# Side-chain replacements in a nanobody against a DUF4145 protein

The target is a DUF4145 domain-containing protein from *Pseudomonas*.

Target sequence: MPYVQLNHDFTKFIDPELYASVLDKKDDGDSVLRLQLICERFLSVYLKERIAPENIEFFTTGKGKGAEILRHFNERLTTAVASGLPAELARPLKHLNKIRNDFAHNLDYEIKDVDMNKYFELVDSFTVDVGTPYGFEGNVKDFQIHGDGKITKASDSFQAGFTAATYVLMTKAGIWLVNDLNKREQLNVGGPLQ

Starting nanobody, numbered sequentially rather than by an antibody scheme: EVQLVESGGGVVQPGGSLRLSCAASGFTFSLYTMYWYRQAAGIERELIASINSGGRTTYVDSVKGRFTISRDNSENTMYLQMNSLRAEDTGLYYCASNRNLFSDFVEPPPDYWGQGTLVTVSS

This is the structural model for those sequences.
């Protein structure tokens, strides 16, 4: 069985320090923006793995060391979906980006309970096979954040809820990506599992 | 069968100290995150402290600096050292646990609970 080596540092989107720093913000709009930027890191990692290395130049913008795969969240998301990203992962990402855009276009925009509850439902709907009945079972709205000696429930605030849900989403996305890379490596290498 | 059994509760004056214990059985204790919850009369059960499998601890602000959670994996036992007790610390103290496969940063609520041990802080 061939060994699949991960070429990316998944801490770019699952490092708890990234999420703990969001909890220190007082502004819901800034919090959602930062969480959406973390999700873009996942999308960039996914696209780099899905676009053949010889074709990356056709998706890259900018010059030299500042080059990035596409520029905008919607471009990255739609290209990821076209490349096989599951709809159940794409839906919560799309929802988070809509909320971020609402903050960007309306100085008086405030998050509503229905928006957060929708995000929780979408995150819960994305499931990954971890080979055990334990782990991310249950509703993310009931989860607890344990950071820097502080305990916060996802339901305590919009900031806590979006942070917990996005961390869970990105952790599931990471697991999904490992599983996807393993399936592709076995198919590409042609190694039998019989 | 999973069992969590709390002990060490009692009556103590304000400013006093108590040490609670939670004896665990029926699971691999060293792999589990352990919690202390507190329930005062007429109030929902609240999480007050946690300790993960690696010994990393968290506390709510109201007990930080006064309470210390610890674990002894060789004895399958978790502890809560409570110092500088106040009247508002009165309540039923529960031991709880769950298994988290990936990270101790965001975790589901506990799957297993003890029966509780009563702490009364009164003059």
């Amino acid at each position: 069985m061939p060994y699949v080596q991960l070429n990316h540092d998944f801490t770019k989107f699952i490092d708890p320090e990234l999420y703990a720093s969001v909890l220190d913000k007082k502004d819901d709009g800034d919090s959602v923006l930062r969480l959406q930027l973390i999700c873009e890191r996942f999308l960039s990692v996914y696209l780099k793995e899905r676009i053949a290395p010889e074709n990356i130049e056709f998706f890259t913008t900018g010059k030299g060391k500042g080059a990035e795969i596409l520029r905008h969240f919607n471009e990255r998301l739609t290209t990821a979906v076209a490349s096989g990203l599951p709809a159940e992962l794409a839906r919560p990402l799309k929802h988070l980006n809509k909320i971020r855009n609402d903050f960007a276009h309306n100085l008086d925009y405030e998050i509503k309970d229905v928006d957060m509850n929708k995000y929780f439902e979408l995150v819960d709907s994305f499931t990954v096979d971890v080979g055990t009945p334990y782990g991310f079972e249950g509703n993310v709205k009931d989860f607890q954040i344990h950071g820097d000696g502080k305990i916060t429930k996802a339901s305590d605030s919009f900031q806590a809820g979006f942070t917990a849900a996005t961390y869970v989403l990105m952790t599931k996305a990471g697991i999904w990506l490992v599983n996807d890379l393993n399936k592709r490596e076995q198919l590409n290498v042609g190694g039998p599992l019989q | 069968e999973v069992q969590l059994v709390e002990s060490g509760g009692g009556v103590v004056q304000p400013g006093g100290s108590l040490r609670l214990s939670c004896a665990a059985s029926g699971f691999t204790f060293s792999l589990y995150t352990m919690y202390w919850y507190r329930q005062a009369a007429g109030i929902e059960r609240e999480l007050i402290a946690s300790i993960n499998s690696g010994g990393r601890t968290t506390y709510v602000d109201s007990v930080k600096g006064r309470f210390t959670i610890s674990r002894d994996n060789s004895e399958n036992t978790m502890y809560l050292q409570m110092n500088s007790l106040r009247a508002e610390d009165t309540g039923l103290y529960y031991c709880a646990s769950n298994r988290n496969l990936f990270s101790d940063f965001v975790e589901p609520p506990p799957d297993y609970w003890g029966q509780g041990t009563l702490v009364t802080v009164s003059s």

All structures and binding effects described here are inferred by computation, not observed in experiments.

## The CDR2 flank and the CDR3 core

In round 1, the Y59F variant's predicted engagement with the target remains about steady. Binder Tyr59 only grazes target Gly149 and Lys150, and phenylalanine keeps no lasting contact. The hydroxyl appears dispensable, and the starting design remains the incumbent, the best design so far.

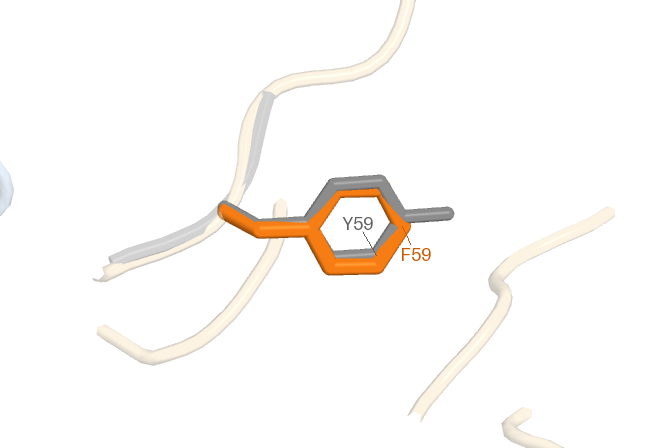
Y59F, with the old binder superposed on the new pose, the old side chain gray and the new one orange; target residues, otherwise blue, are too distant to appear. The close-ups each come from a single predicted structure, whose polar contacts are dashed; the text goes by what most predictions agree on, which may be fewer bonds.

Round 2 tests V106Q, which is predicted to be strongly affinity-reducing. Val106, in the binder's CDR3, nestles among target Phe143, Ala164, Tyr167 and Val168, whereas the glutamine variant cannot be placed reliably. This hydrophobic patch probably has little room for a longer side chain and few partners for its amide.

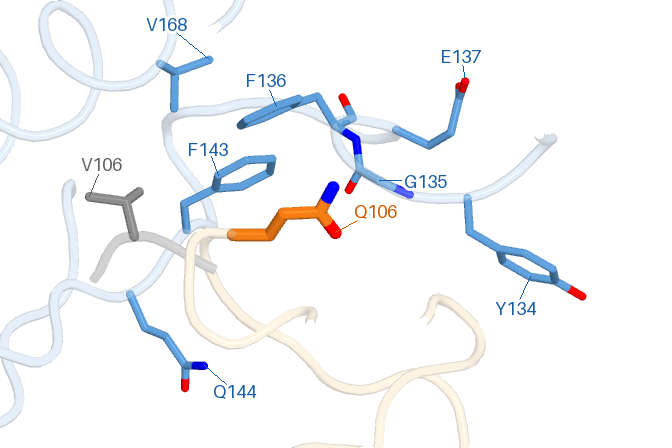
V106Q superposed on the earlier pose, near target Phe136, Phe143 and Val168.

Where D104Q + P109N is made, in round 3, computed affinity slips. In the incumbent, Asp104 brushes target His146 and Pro109 rests against target Asp142 and Phe143; the variant's docking is uncertain. Losing proline's rigid ring could loosen CDR3, although the two replacements are not separated.

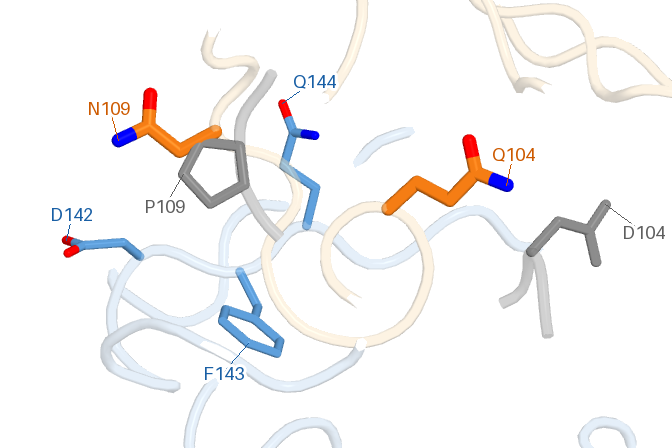
D104Q + P109N superposed on the earlier pose, with target Asp142, Phe143 and Gln144.

S50A + T58V, in round 4, is roughly binding-neutral in the model and is not kept. Within CDR2, residue 50 only skims target His146 as either serine or alanine. Val58 leans on target His146 and Ile151, where threonine makes only marginal contact with His146 and Gly149. Binder Phe105 meanwhile loses touch with His146, perhaps offsetting the added packing.

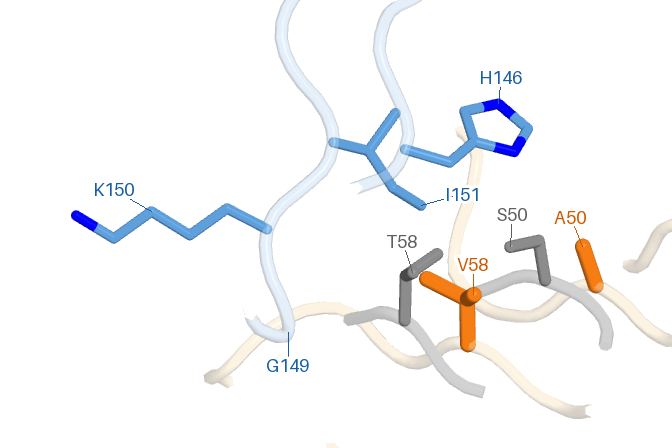
S50A + T58V beside target His146, Gly149, Lys150 and Ile151.

When L101R + V106Y is modeled in round 5, the complex is severely destabilized. Binder Leu101 ordinarily lies against target Tyr134, and Val106 occupies its hydrophobic patch, but no dependable arrangement emerges for the variant. Tyrosine may be too large for the valine site, consistent with round 2, though arginine's charge could also contribute.

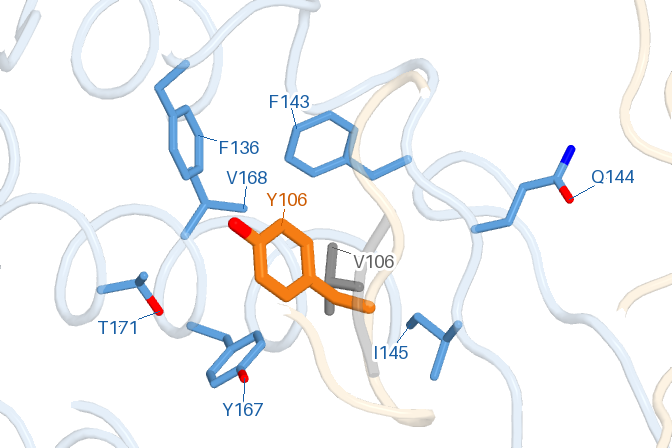
V106Y among target Phe136, Phe143, Tyr167 and Val168.

L101I + F105W, in round 6, is a predicted loss for binding. Binder Phe105 sits among target Pro16, Tyr19, Ile145, His146, Gly147 and Tyr167, and shares a backbone hydrogen bond with His146. The variant's contacts are unresolved. Tryptophan may overfill this pocket, or isoleucine's branching may fit target Tyr134 less well than leucine's.

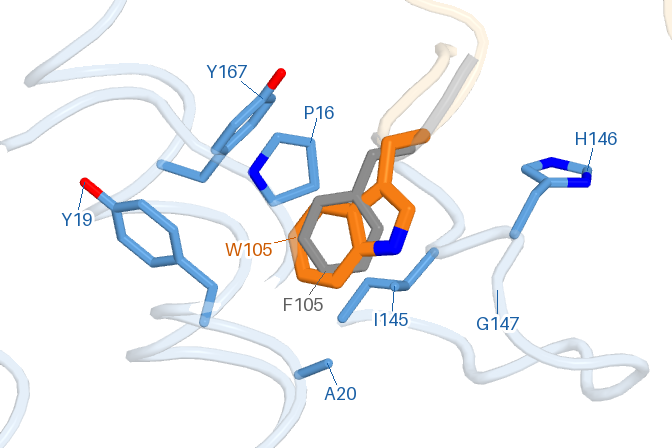
F105W among target Pro16, Tyr19, Ile145 and Tyr167.

## CDR3 along the target's strand and adjoining loop

In round 7, the D104S + E107T variant's predicted engagement intensifies, and it becomes the incumbent. Binder residue 104 still only brushes target His146. Thr107 keeps glutamate's backbone hydrogen bond to target Gln144 but gives up its packing against His146. Elsewhere, binder Arg99 gains a hydrogen bond to target Thr132 and contact with Pro133. Threonine's preference for extended backbones may support the strand pairing, and shedding two negative charges may also help.

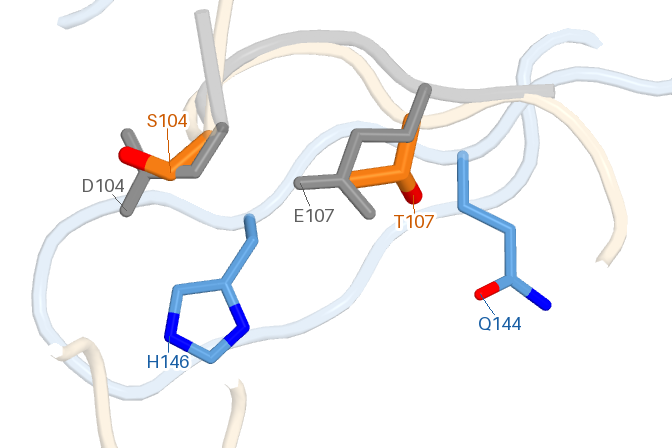
D104S + E107T beside target Gln144 and His146.

Round 8 tests R56S + P109L, which the prediction classes as affinity-reducing. Binder residue 56, in CDR2, has no persistent target contact in either form. Leu109 only skirts target Asp142, Phe143 and Gln144, whereas proline fits closely against the first two. As in round 3, proline's loss is the plausible cause, though it is not tested alone.

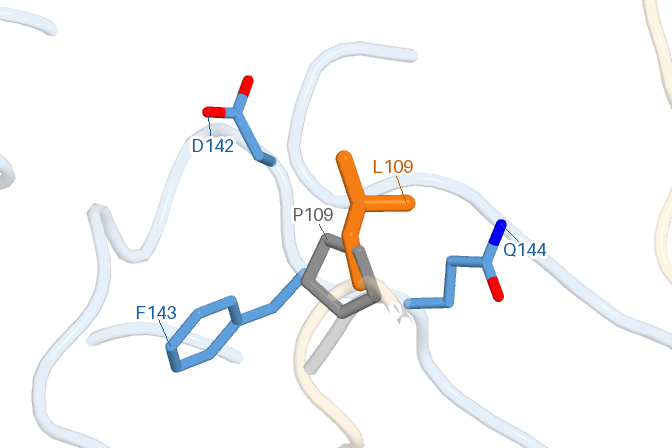
P109L beside target Asp142, Phe143 and Gln144.

Where N100L is made, in round 9, modeled affinity climbs, and the replacement joins the incumbent. Binder Asn100 lightly touches target Tyr134, Gly135 and Phe136, and leucine merely grazes Tyr134, so local contacts do not explain the gain. Farther away, binder Ser50 and Thr58 gain hydrogen bonds to target His146, while binder Glu44 loses a salt bridge to target Lys153. These changes suggest a shift in how the nanobody sits.

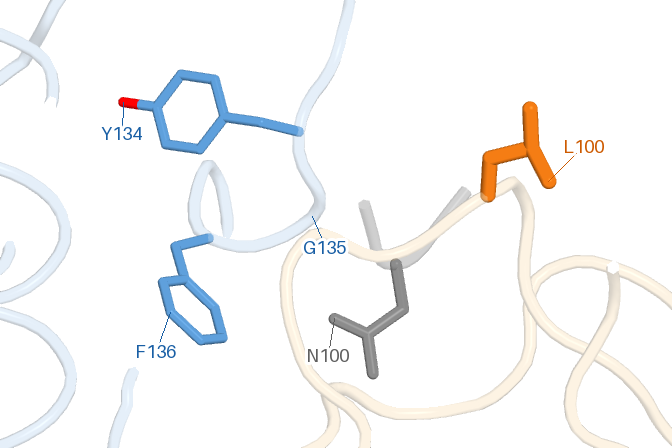
N100L beside target Tyr134, Gly135 and Phe136.

## The aromatic contacts and the surroundings of target His146

When F102L + P108V is modeled in round 10, the complex is greatly destabilized. The incumbent's Phe102 lies against target Thr171 and Ile175, with a backbone hydrogen bond to Tyr134, while its Pro108 meets target Phe143. The variant finds no well-defined position. A smaller hydrophobic surface, a more flexible CDR3, or both could be responsible.

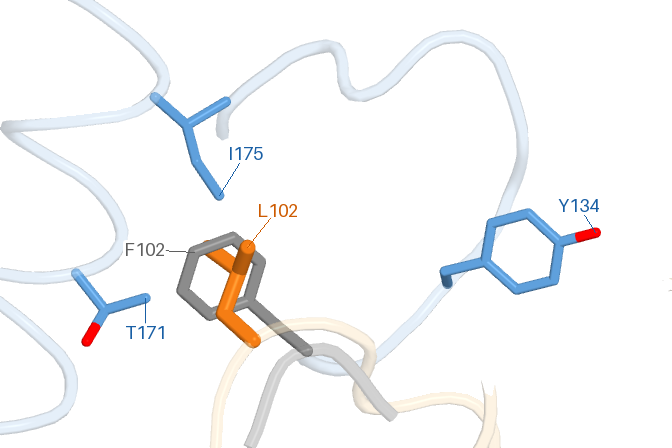
F102L near target Tyr134, Thr171 and Ile175.

S50G + F105G, in round 11, is a large predicted loss for binding. It removes both the binder hydroxyl that bonds to target His146 and the ring that fills the pocket around target Tyr19, Ile145 and Tyr167. The resulting complex is too uncertain to interpret, but an emptied pocket and glycine's flexibility are likely costs.

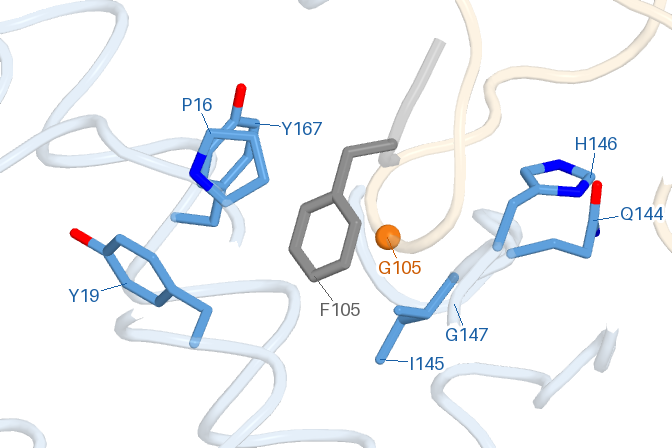
F105G superposed on the earlier pose, with target Pro16, Tyr19, Ile145 and Tyr167.

In round 12, the F105L + T107S variant's predicted engagement fades sharply. Binder Leu105 still reaches target Tyr19, Ile145 and Tyr167, but lacks phenylalanine's packing against Pro16, Ala20 and His146. Ser107 keeps threonine's hydrogen bonds to target Gln144 and His146 but loses its nonpolar contact with the histidine. Backbone pairing survives at both positions, which suggests that it cannot substitute for side-chain fit. Binder Ser50 and Thr58 also lose their hydrogen bonds to His146.

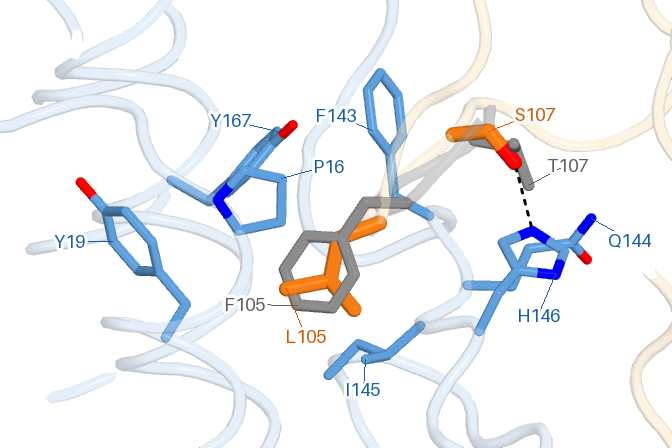
F105L + T107S with target Pro16, Tyr19, Gln144, His146 and Tyr167.

Round 13 tests T58F + S104F, which is computed to be strongly affinity-enhancing and is carried forward. Binder Phe58 covers target His146, Gly149, Lys150 and Ile151 as threonine does, but without the hydrogen bond. Phe104 turns serine's glancing contact with target His146 into close packing, and its backbone forms a hydrogen bond to that residue. An aromatic ring plausibly suits the flat imidazole. The framework also readjusts: binder Tyr37 bonds to target Gln144, Glu44 to target Lys153 and Asp61 to target Gly149, while binder Tyr59 loses its backbone pairing.

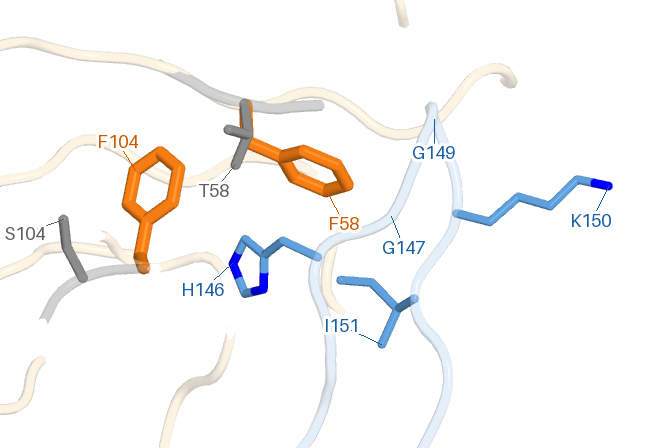
T58F + S104F, with the old binder superposed on the new pose, near target His146, Gly149, Lys150 and Ile151.

Where F102L + S103R is made, in round 14, expected affinity drops. Binder Leu102 retains contact with target Tyr134 and Thr171 but, unlike phenylalanine, misses Phe136 and Ile175. Arg103 settles against target Pro16, which serine scarcely reaches. Together with round 10, this suggests that position 102 benefits from the full ring, although F102L is never isolated.

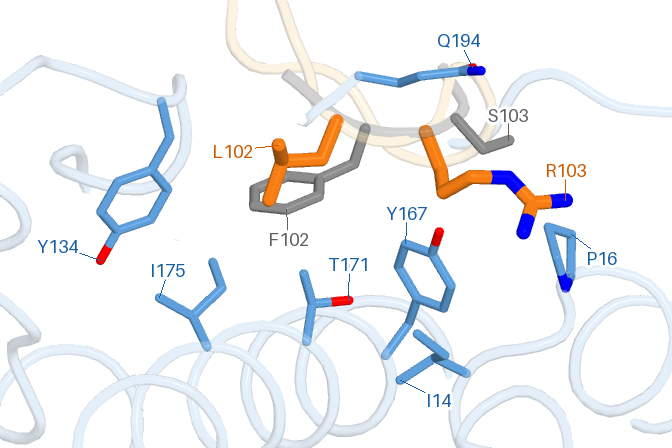
F102L + S103R near target Pro16, Tyr134, Thr171 and Ile175.

When F58A + L100Y is modeled in round 15, the complex's stability is essentially unaffected, and the incumbent stands. Binder Ala58 touches the same target residues as phenylalanine, while Tyr100 meets target Tyr134 instead of leucine's partners, Gly135 and Phe136. The framework bonds gained in round 13 disappear as binder Tyr59 recovers its backbone pairing. This hints that Phe104 matters more than Phe58, though Tyr100 could be masking a loss.

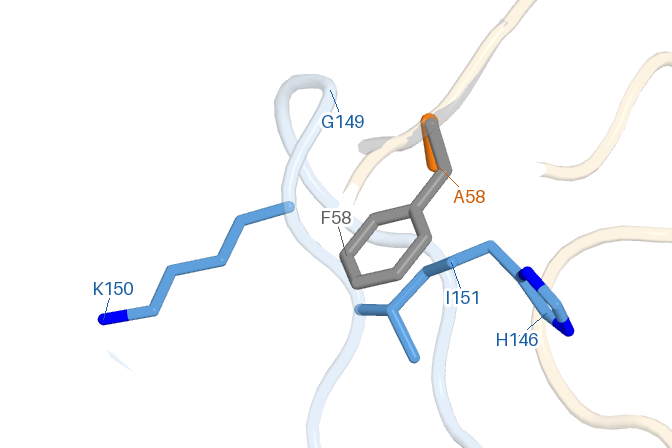
F58A, with the old binder superposed on the new pose, near target His146, Gly149, Lys150 and Ile151.

## The interface as a whole

The best design is that of round 13. It carries T58F + N100L + D104F + E107T relative to the start and is predicted to bind far better, with a confidently modeled interface.

Its sequence: EVQLVESGGGVVQPGGSLRLSCAASGFTFSLYTMYWYRQAAGIERELIASINSGGRTFYVDSVKGRFTISRDNSENTMYLQMNSLRAEDTGLYYCASNRLLFSFFVTPPPDYWGQGTLVTVSS

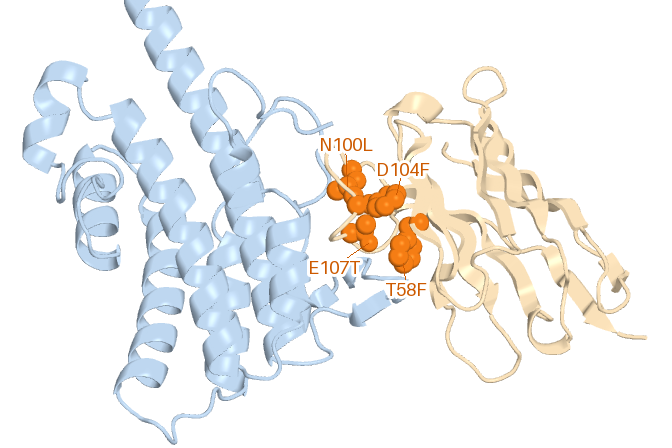
The whole final complex, with the target pale blue, the binder pale orange and side chains that differ from the start as orange spheres.

The predictions favor a closely fitted, hydrophobic CDR3. Binder Phe105 fills the pocket around target Pro16, Tyr19, Ile145 and Tyr167; compact Val106 fits against target Phe143, Ala164 and Tyr167; and Phe102 spans target Tyr134, Phe136, Thr171 and Ile175. The backbones of binder residues 105 and 107 pair with target His146 and Gln144, while Leu101 adjoins target Tyr134 and prolines 108 and 109 flank target Phe143.

Around this core, the predictions favor leucine at binder position 100 and, on evidence from paired replacements, phenylalanine at 104 and threonine at 107. Position 58 appears to accept small or large side chains, and position 59 does not need its hydroxyl. The changes to avoid are longer or bulkier residues at 106 and, judging from combinations, smaller or larger ones at 105, leucine at 102 and the loss of either proline.